Researcher: An aspartate just past the end of a helix lies at the heart of this site on an archaeal protein phosphatase. A nanobody is the binder, and both chains are numbered sequentially.

Target: MDEVAEGLFVGTVDDAGATERLYERGITTIVSVIRGAPAGGYPADVTVVTVPMLDGPQNDLERFEQAVSHVLSVLQTDESLLVHCSAGASRSPAVAATALALADDIGLEAAVDQLVTRRSAVDPHEALIRQAARVYTM

Starting nanobody: QVQLVESGGGLVQAGDSLRLSCAASGRIFSRSPMGWFRQAPGKERERVASITRFTGRTDYADSVKGRFTISRDNAKRTLYLQMNTLKPEDTAVYYCAAREFGGPYYWGQGTQVTVSS

Structure prediction before any mutation:
Amino acid sequence: MDEVAEGLFVGTVDDAGATERLYERGITTIVSVIRGAPAGGYPADVTVVTVPMLDGPQNDLERFEQAVSHVLSVLQTDESLLVHCSAGASRSPAVAATALALADDIGLEAAVDQLVTRRSAVDPHEALIRQAARVYTM
Amino acid sequence: QVQLVESGGGLVQAGDSLRLSCAASGRIFSRSPMGWFRQAPGKERERVASITRFTGRTDYADSVKGRFTISRDNAKRTLYLQMNTLKPEDTAVYYCAAREFGGPYYWGQGTQVTVSS
């Protein structure tokens, strides 16, 4: 998992089950955008919010918006959070970039560039970037 | 309750330096982009510098680039503006500002900076 901005982490489903690493990074909230869970489950002492998304044009815009809203809620606290999907490459980066753009009042392209710089695996599906743009302008 | 309180203004000579401080109360400091604005007599308020909360990106008005530096100290909940190589044109009331996500700007009361020839 990678810290893409202060207190905002993006990673894989395996990262979401890595109890010691989550603890070391001070992560107390997990936003999952998949239906599955890490092997062995989520750690008992973290708050988990799940908003399942599809990695493509079939994804419900309302689900994207809900995921962004949850991330923004946590960014308005002093907590650190992990946003994860399966590989941490598409769904969770798209959501995290959108939330970051809104929270810092920066352009969506600048927020995506920030994520790519901090996590080389970031390669969001174009359909999710289009949904990010719609949520960003709402 | 959110309050922003500026300090560090004064009367200086051209070429001098000043450091402005903005103490933030409440949750605004830890969650918002912040900035410095200024207003000279008879002019509109203009943005001088800004800094983002989570990415730490800074932006400056062209007239102050290379001379002014914005920074924040999260432990002290304080925003700074280091103003070097001051010019008479920098004379203004300087305001600290913060923008809560999706909401209005919050403003301090201002601190006067006067730069004489």
């Amino acid at each position: 998992m990678d810290e893409v901005a202060e207190g905002l982490f993006v990673g894989t489903v395996d990262d979401a089950g890595a109890t010691e690493r989550l603890y070391e990074r001070g992560i107390t909230t997990i936003v999952s955008v998949i239906r599955g869970a890490p092997a062995g489950g989520y750690p008992a002492d973290v708050t988990v919010v799940t908003v399942p998304m599809l990695d493509g044009p079939q994804n419900d815009l309302e689900r994207f918006e809900q995921a962004v809203s949850h991330v923004l809620s946590v960014l308005q606290t002093d907590e650190s959070l992990l946003v994860h999907c399966s590989a941490g490459a598409s769904r969770s980066p798209a959501v995290a970039a959108t939330a970051l753009a809104l929270a810092d009042d920066i352009g969506l392209e600048a927020a995506v560039d920030q994520l790519v710089t901090r996590r080389s695996a970031v390669d969001p599906h174009e359909a999710l970037i289009r949904q990010a743009a719609r949520v960003y302008t709402m | 309750q959110v309050q922003l309180v500026e300090s560090g203004g004064g009367l200086v000579q051209a070429g001098d330096s000043l450091r402005l401080s903005c103490a933030a109360s409440g949750r605004i400091f830890s969650r918002s982009p912040m900035g410095w604005f200024r207003q000279a007599p008879g002019k509109e308020r203009e943005r001088v510098a800004s800094i983002t909360r989570f990415t730490g990106r800074t932006d400056y008005a062209d007239s102050v680039k290379g001379r002014f530096t914005i920074s924040r100290d999260n432990a002290k909940r304080t925003l700074y503006l280091q103003m070097n190589t001051l010019k008479p044109e920098d004379t203004a009331v300087y305001y600290c500002a913060a923008r809560e996500f999706g909401g209005p700007y919050y403003w301090g009361q201002g601190t006067q900076v006067t730069v004489s020839s």

How do they meet?

Modeller: Every structure and binding effect here is computed, not measured. The aspartate is target Asp104, which the binder's CDR2 loop holds through hydrogen bonds from residues 52 to 55. In CDR3, binder Arg99 forms a salt bridge with target Asp105.

Researcher: What does p.Glu100Arg do? This CDR3 glutamate has no steady target contact.

Modeller: It is predicted to destabilize the complex greatly, leaving no reliable binding pose. The contacts don't explain why.

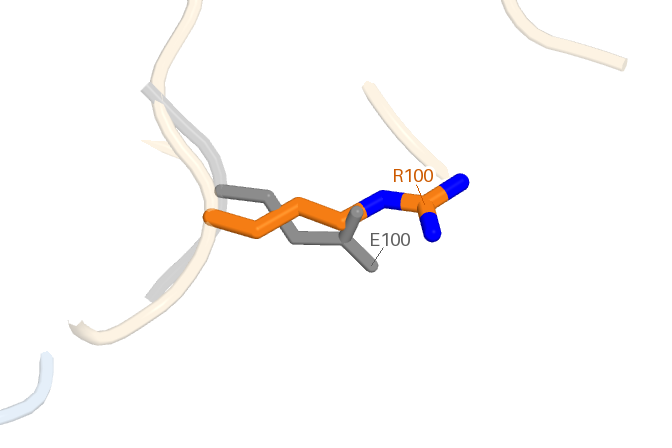
Position of p.Glu100Arg, with no target residue near enough to draw; close-ups show old side chains gray, new ones orange and target residues blue. These views use one predicted model apiece and draw its polar contacts as dashes; the text goes by what most predictions agree on, which may be fewer bonds.

Researcher: And p.Arg53Leu/p.Phe54Tyr? Arg53 forms a salt bridge with target Glu6. Phe54 rests against target Leu75, Ala103 and Asp104, and its backbone bonds to Glu6.

Modeller: Strong destabilization is predicted, with no dependable pose. A hydroxyl may suit Phe54's largely nonpolar surroundings poorly, but either substitution could be responsible.

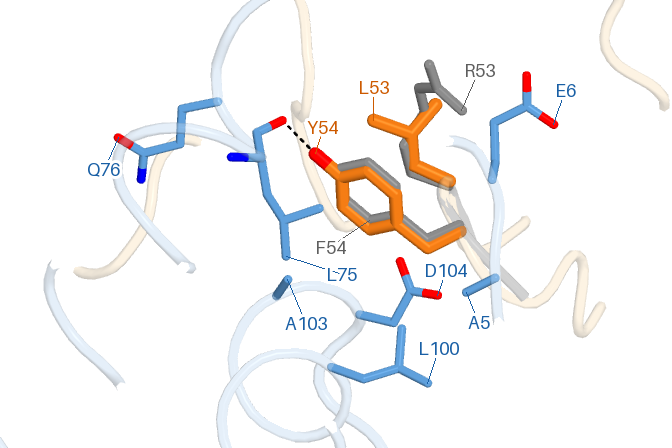
Close-up of p.Arg53Leu/p.Phe54Tyr with target Glu6, Leu75, Ala103 and Asp104.

Researcher: What about p.Arg53His/p.Thr55Arg? Besides Arg53's salt bridge, this involves Thr55, which hydrogen-bonds to target Asp104 and touches target Leu100 and Gln114.

Modeller: This mutant is also predicted to destabilize the complex severely, and its placement is uncertain. Arginine probably cannot reproduce threonine's short hydroxyl bond, though histidine may contribute too.

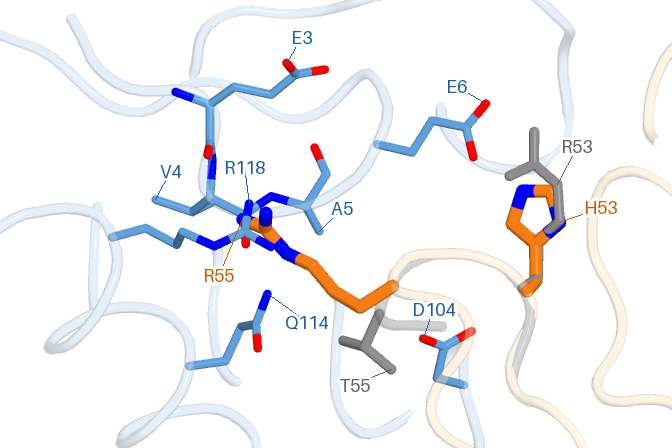
Close-up of p.Arg53His/p.Thr55Arg with target Glu6, Asp104 and Gln114.

Researcher: How does p.Phe54Tyr/p.Arg57Lys fare? Phe54 lies against target Leu75 and Ala103, while CDR2's Arg57 only grazes target Ile106, Ala110 and Gln114.

Modeller: The complex is predicted to be much less stable, without a trustworthy pose. Lysine is a conservative change at the rim, so suspicion falls on the tyrosine, although it is not isolated.

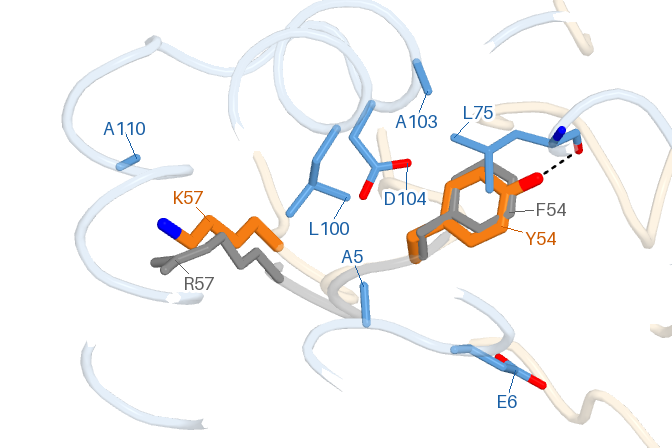
Close-up of p.Phe54Tyr/p.Arg57Lys with target Leu75, Ala103, Asp104 and Ala110.

Researcher: And p.Phe54Arg alone, replacing that ring beside target Leu75 and Ala103?

Modeller: It is predicted to destabilize the complex sharply, and no clear pose emerges. This substitution stands alone, and suggests that the nonpolar pocket cannot accommodate a long, charged side chain.

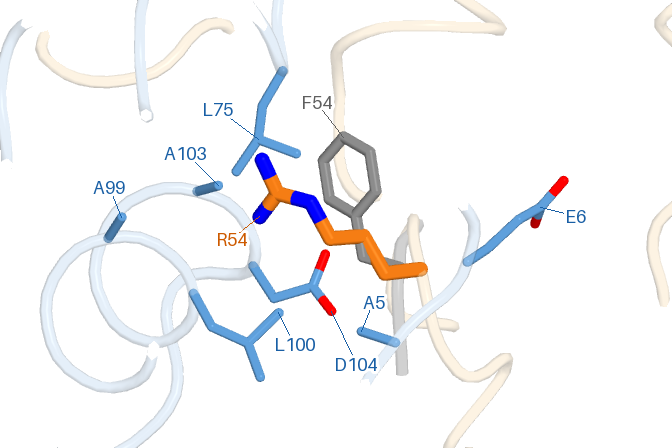
Close-up of p.Phe54Arg with target Ala5, Leu75, Leu100 and Ala103.

Researcher: Then p.Phe54Trp/p.Phe101Val? Phe54 occupies that pocket, and CDR3's Phe101 leans on target Leu72 and Leu102.

Modeller: A large loss of stability is predicted, with the pose unresolved. Tryptophan may be too bulky, valine too short to reach the leucines, or both.

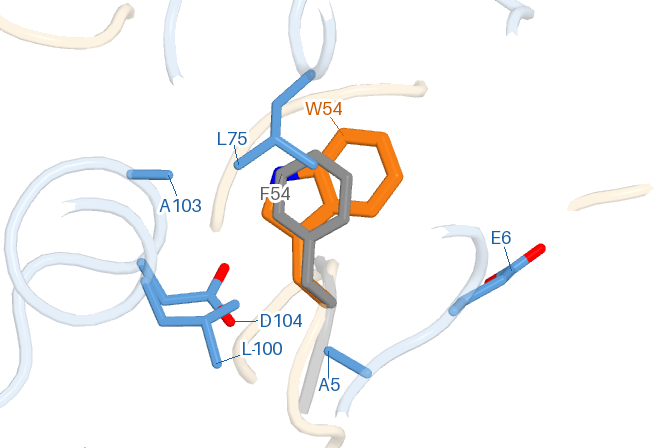
Close-up of p.Phe54Trp with target Leu75, Leu100, Ala103 and Asp104.

Researcher: What happens with p.Arg53Phe? The arginine pairs with target Glu6, and its backbone bonds to target Asp104.

Modeller: It is predicted to stabilize the complex, and becomes the best design so far. Phe53 lies against Glu6 and keeps the backbone bond. Binder Arg31 gains hydrogen bonds to the backbone of target Leu75 and Thr77, while binder Phe101 leaves target Leu102. The salt bridge is evidently dispensable, perhaps because exposed ion pairs gain little over solvation, whereas a ring covers more surface.

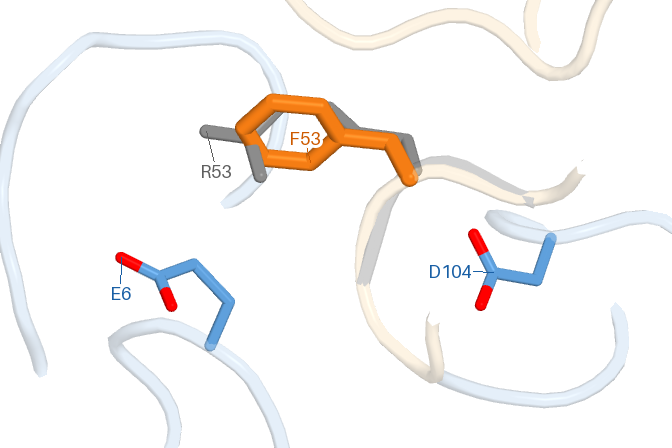
Close-up of p.Arg53Phe with target Glu6 and Asp104.

Researcher: On that design, what of p.Arg31Leu/p.Pro33Thr/p.Thr52Asn/p.Phe53Lys? In CDR1, Arg31 bonds to the target backbone and Asp78, and Pro33 touches target Asp104 and Asp105. Thr52 hydrogen-bonds to Asp104, and Phe53 covers target Glu6.

Modeller: Together they are predicted to destabilize the complex heavily, giving no credible pose. Leucine cannot make arginine's side-chain hydrogen bonds, but the blame cannot be apportioned.

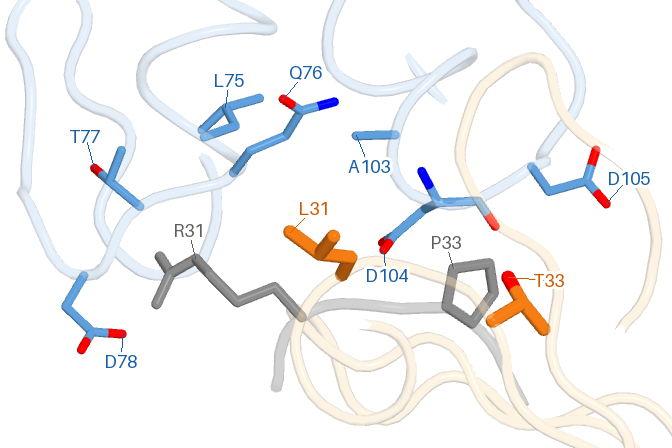
Close-up of p.Arg31Leu/p.Pro33Thr with target Leu75, Thr77, Asp78 and Asp104.

Researcher: And p.Ile28Leu/p.Pro33Ile/p.Glu100Arg/p.Phe101Tyr? Ile28, in CDR1, and Glu100 make no lasting contact. Pro33 touches target Asp104 and Asp105, and Phe101 now meets target Leu75, Gln76 and Ala103.

Modeller: This set is predicted to stabilize the complex, so it is carried forward. Leu28 stays free, and Ile33 keeps proline's partners. Tyr101 sits on target Leu72 and Leu102, and both it and Arg100 hydrogen-bond to target Gln76. Binder Arg27 takes over the Asp78 salt bridge from Arg31, which gains target Glu79's backbone, while Phe54 loses its bond to Glu6.

Firmer anchoring around Gln76 may explain the gain, though no substitution earns individual credit. Arg100 was unfavorable alone in the starting design, so its effect seems to depend on context.

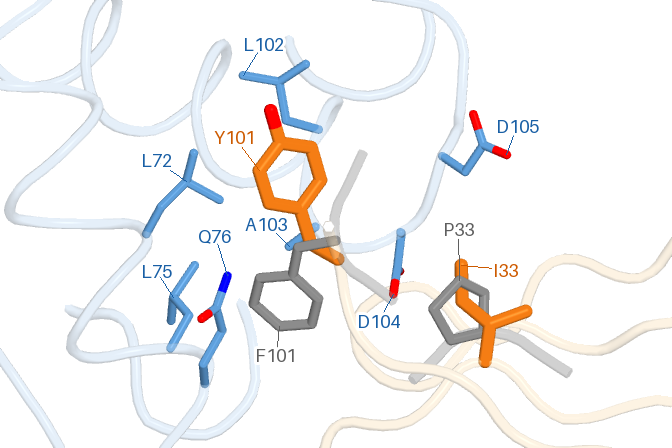
Close-up of p.Pro33Ile/p.Phe101Tyr with target Leu72, Gln76, Leu102, Asp104 and Asp105.

Researcher: What does p.Phe54Asp/p.Tyr101Leu do? Phe54 now nestles among target Ala5, Leu75, Leu100, Ala103 and Asp104, and Tyr101 covers target Leu72 and Leu102.

Modeller: Predicted stability falls steeply, and no pose is convincing. Burying a carboxylate near Asp104 is probably costly, and the lost ring at 101 may add to that.

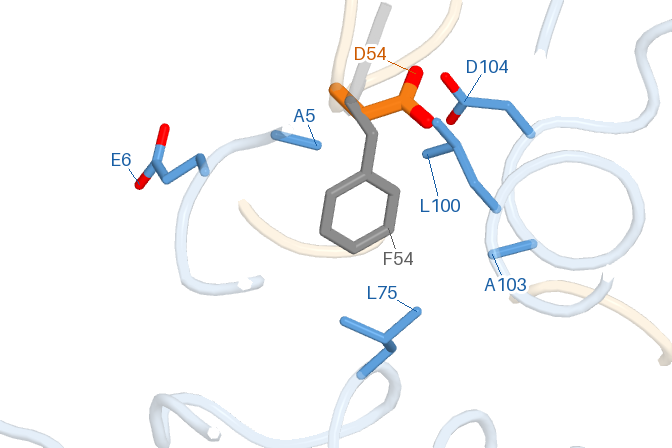
Close-up of p.Phe54Asp with target Ala5, Leu75, Leu100, Ala103 and Asp104.

Researcher: And p.Tyr101Asp by itself, replacing the ring on those target leucines?

Modeller: It is predicted to destabilize the complex greatly. Asp101 hydrogen-bonds to target Gln76 but no longer packs against the leucines. Binder Arg27 loses its salt bridge, and binder Phe54 and Thr55 lose contact with target Ala5 and Ile106, respectively. A polar bond apparently cannot replace hydrophobic cover here.

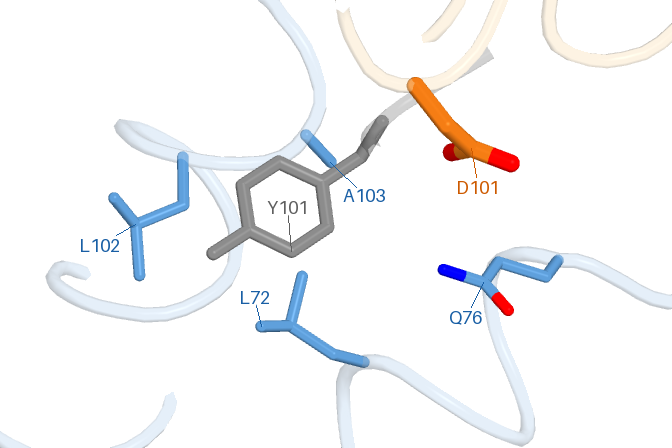
Close-up of p.Tyr101Asp with target Leu72, Gln76 and Leu102.

Researcher: What about p.Tyr101Glu, a longer side chain at the same contact with target Leu72 and Leu102?

Modeller: Again the prediction is strong destabilization, this time without a settled pose. Extra reach presumably leaves the same mismatch between a charge and a greasy patch.

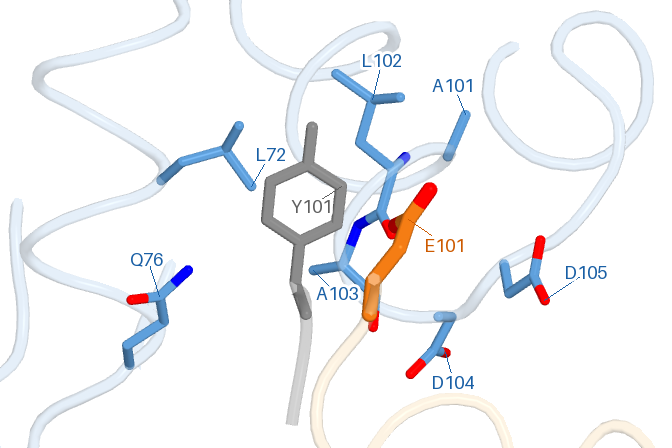
Close-up of p.Tyr101Glu with target Leu72, Gln76 and Leu102.

Researcher: How about p.Ile33Arg/p.Thr52Ser/p.Arg100Leu/p.Tyr101Arg? Ile33 and Thr52 contact target Asp104, Arg100 bonds to target Gln76's backbone, and Tyr101 covers the leucines.

Modeller: The mutant is predicted to destabilize the complex severely, and cannot be placed reliably. Another charge at 101 is a plausible cause, but the other substitutions also disturb contacts.

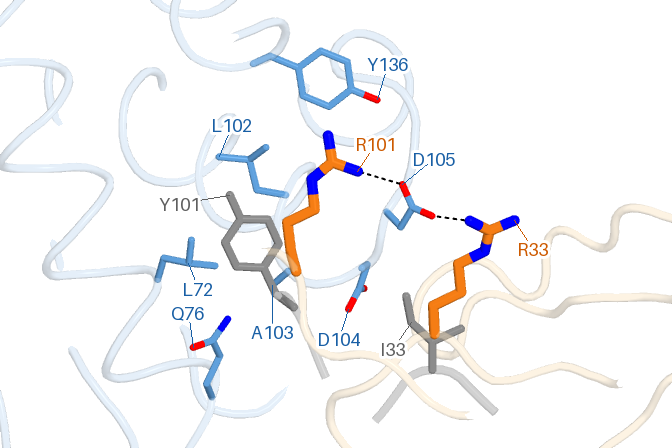
Close-up of p.Ile33Arg/p.Tyr101Arg with target Leu72, Leu102, Asp104 and Asp105.

Researcher: And p.Thr52Asn/p.Phe53Val/p.Phe54Leu/p.Gly56Ile, all in CDR2? Thr52 bonds to target Asp104, Phe53 covers target Glu6, Phe54 fills its pocket, and Gly56 just brushes Asp104.

Modeller: A far less stable complex is predicted, with no well-defined pose. Both rings go, and replacing a flexible glycine may distort the loop around Asp104, but these effects are inseparable.

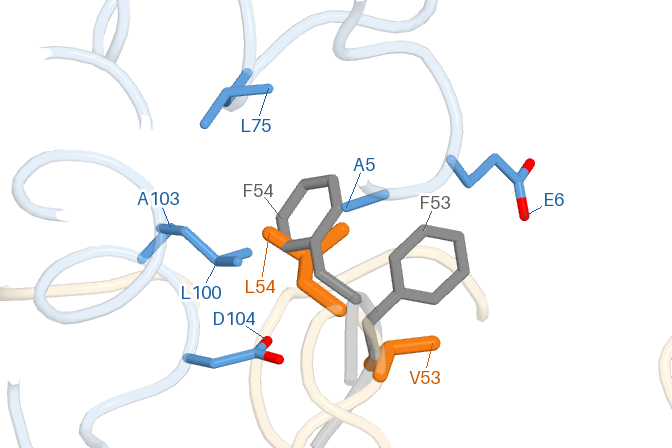
Close-up of p.Phe53Val/p.Phe54Leu with target Glu6, Leu75, Leu100 and Asp104.

Researcher: What of p.Arg57Leu/p.Gly103Glu? Arg57 now lies against target Ile106 and Ala110, while CDR3's Gly103 has no steady partner.

Modeller: The pair is predicted to stabilize the complex, making it the best design so far. Leu57 touches only Ile106, Glu103 stays free, and binder Phe54 gains a backbone hydrogen bond to target Gln114. Leucine may suit the nonpolar Ile106 better, though an indirect contribution from Glu103 remains possible.

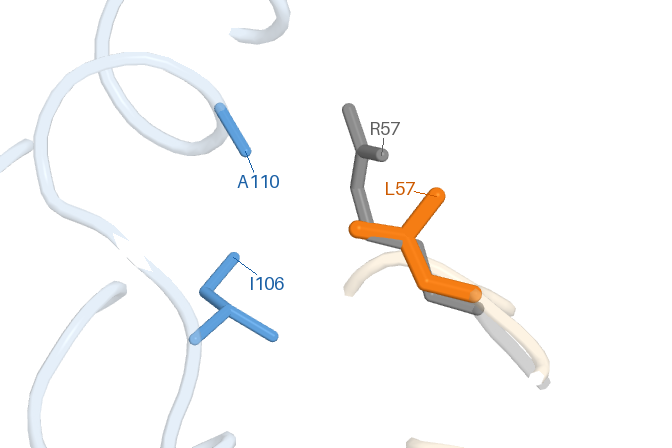
Close-up of p.Arg57Leu with target Ile106 and Ala110.

Researcher: And p.Arg31Leu/p.Tyr101Arg? Arg31 now bonds to the backbone of target Val74, Leu75, Thr77 and Glu79, and Tyr101 still covers target Leu72 and Leu102.

Modeller: They are predicted to destabilize the complex greatly. The binder shifts, Leu31 loses steady contact, and Arg101 bonds to Leu102's backbone instead of covering the leucines. Binder Phe29 reaches target Thr77 and Asp78, and Phe54 regains its Glu6 bond, but binder Ile33 and Phe53 lose their packing. Removing anchors from both CDR1 and CDR3 probably lets the nanobody slide.

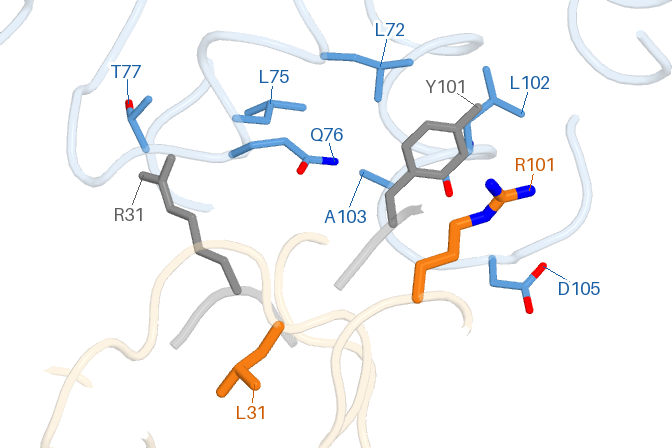
Close-up of p.Arg31Leu/p.Tyr101Arg with target Leu72, Leu75, Thr77 and Leu102.

Researcher: Which design is best overall?

Modeller: The one carrying p.Ile28Leu/p.Pro33Ile/p.Arg53Phe/p.Arg57Leu/p.Glu100Arg/p.Phe101Tyr/p.Gly103Glu. It is predicted to form a far more stable complex than the start, with a confidently modelled interface.

Its sequence: QVQLVESGGGLVQAGDSLRLSCAASGRLFSRSIMGWFRQAPGKERERVASITFFTGLTDYADSVKGRFTISRDNAKRTLYLQMNTLKPEDTAVYYCAARRYGEPYYWGQGTQVTVSS

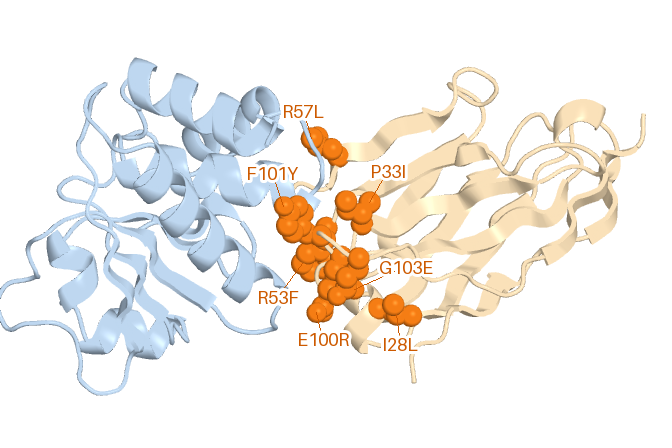
The whole final complex, with the target pale blue, the binder pale orange and side chains differing from the start as orange spheres.

Researcher: So what does this target want from a binder?

Modeller: The predictions favor a CDR2 that grips target Asp104 through backbone bonds and the small hydroxyl side chains of Thr52 and Thr55. They favor phenylalanine at binder 53, over target Glu6, and at 54, in the pocket by target Leu75, Leu100 and Ala103. Binder 101 suits an aromatic ring over target Leu72 and Leu102.

Around that core, binder Arg31 and Arg100 bond to the target backbone near Gln76, while Arg27 and Arg99 pair with target Asp78 and Asp105. Nonpolar side chains fit at binder 33 and 57, though that evidence comes from combined substitutions.

The predictions argue most clearly against charge at binder 54 or 101. Every mutant replacing Phe54, Arg31, Thr52 or Thr55 is predicted to be much less stable, although among these only Phe54 is changed alone.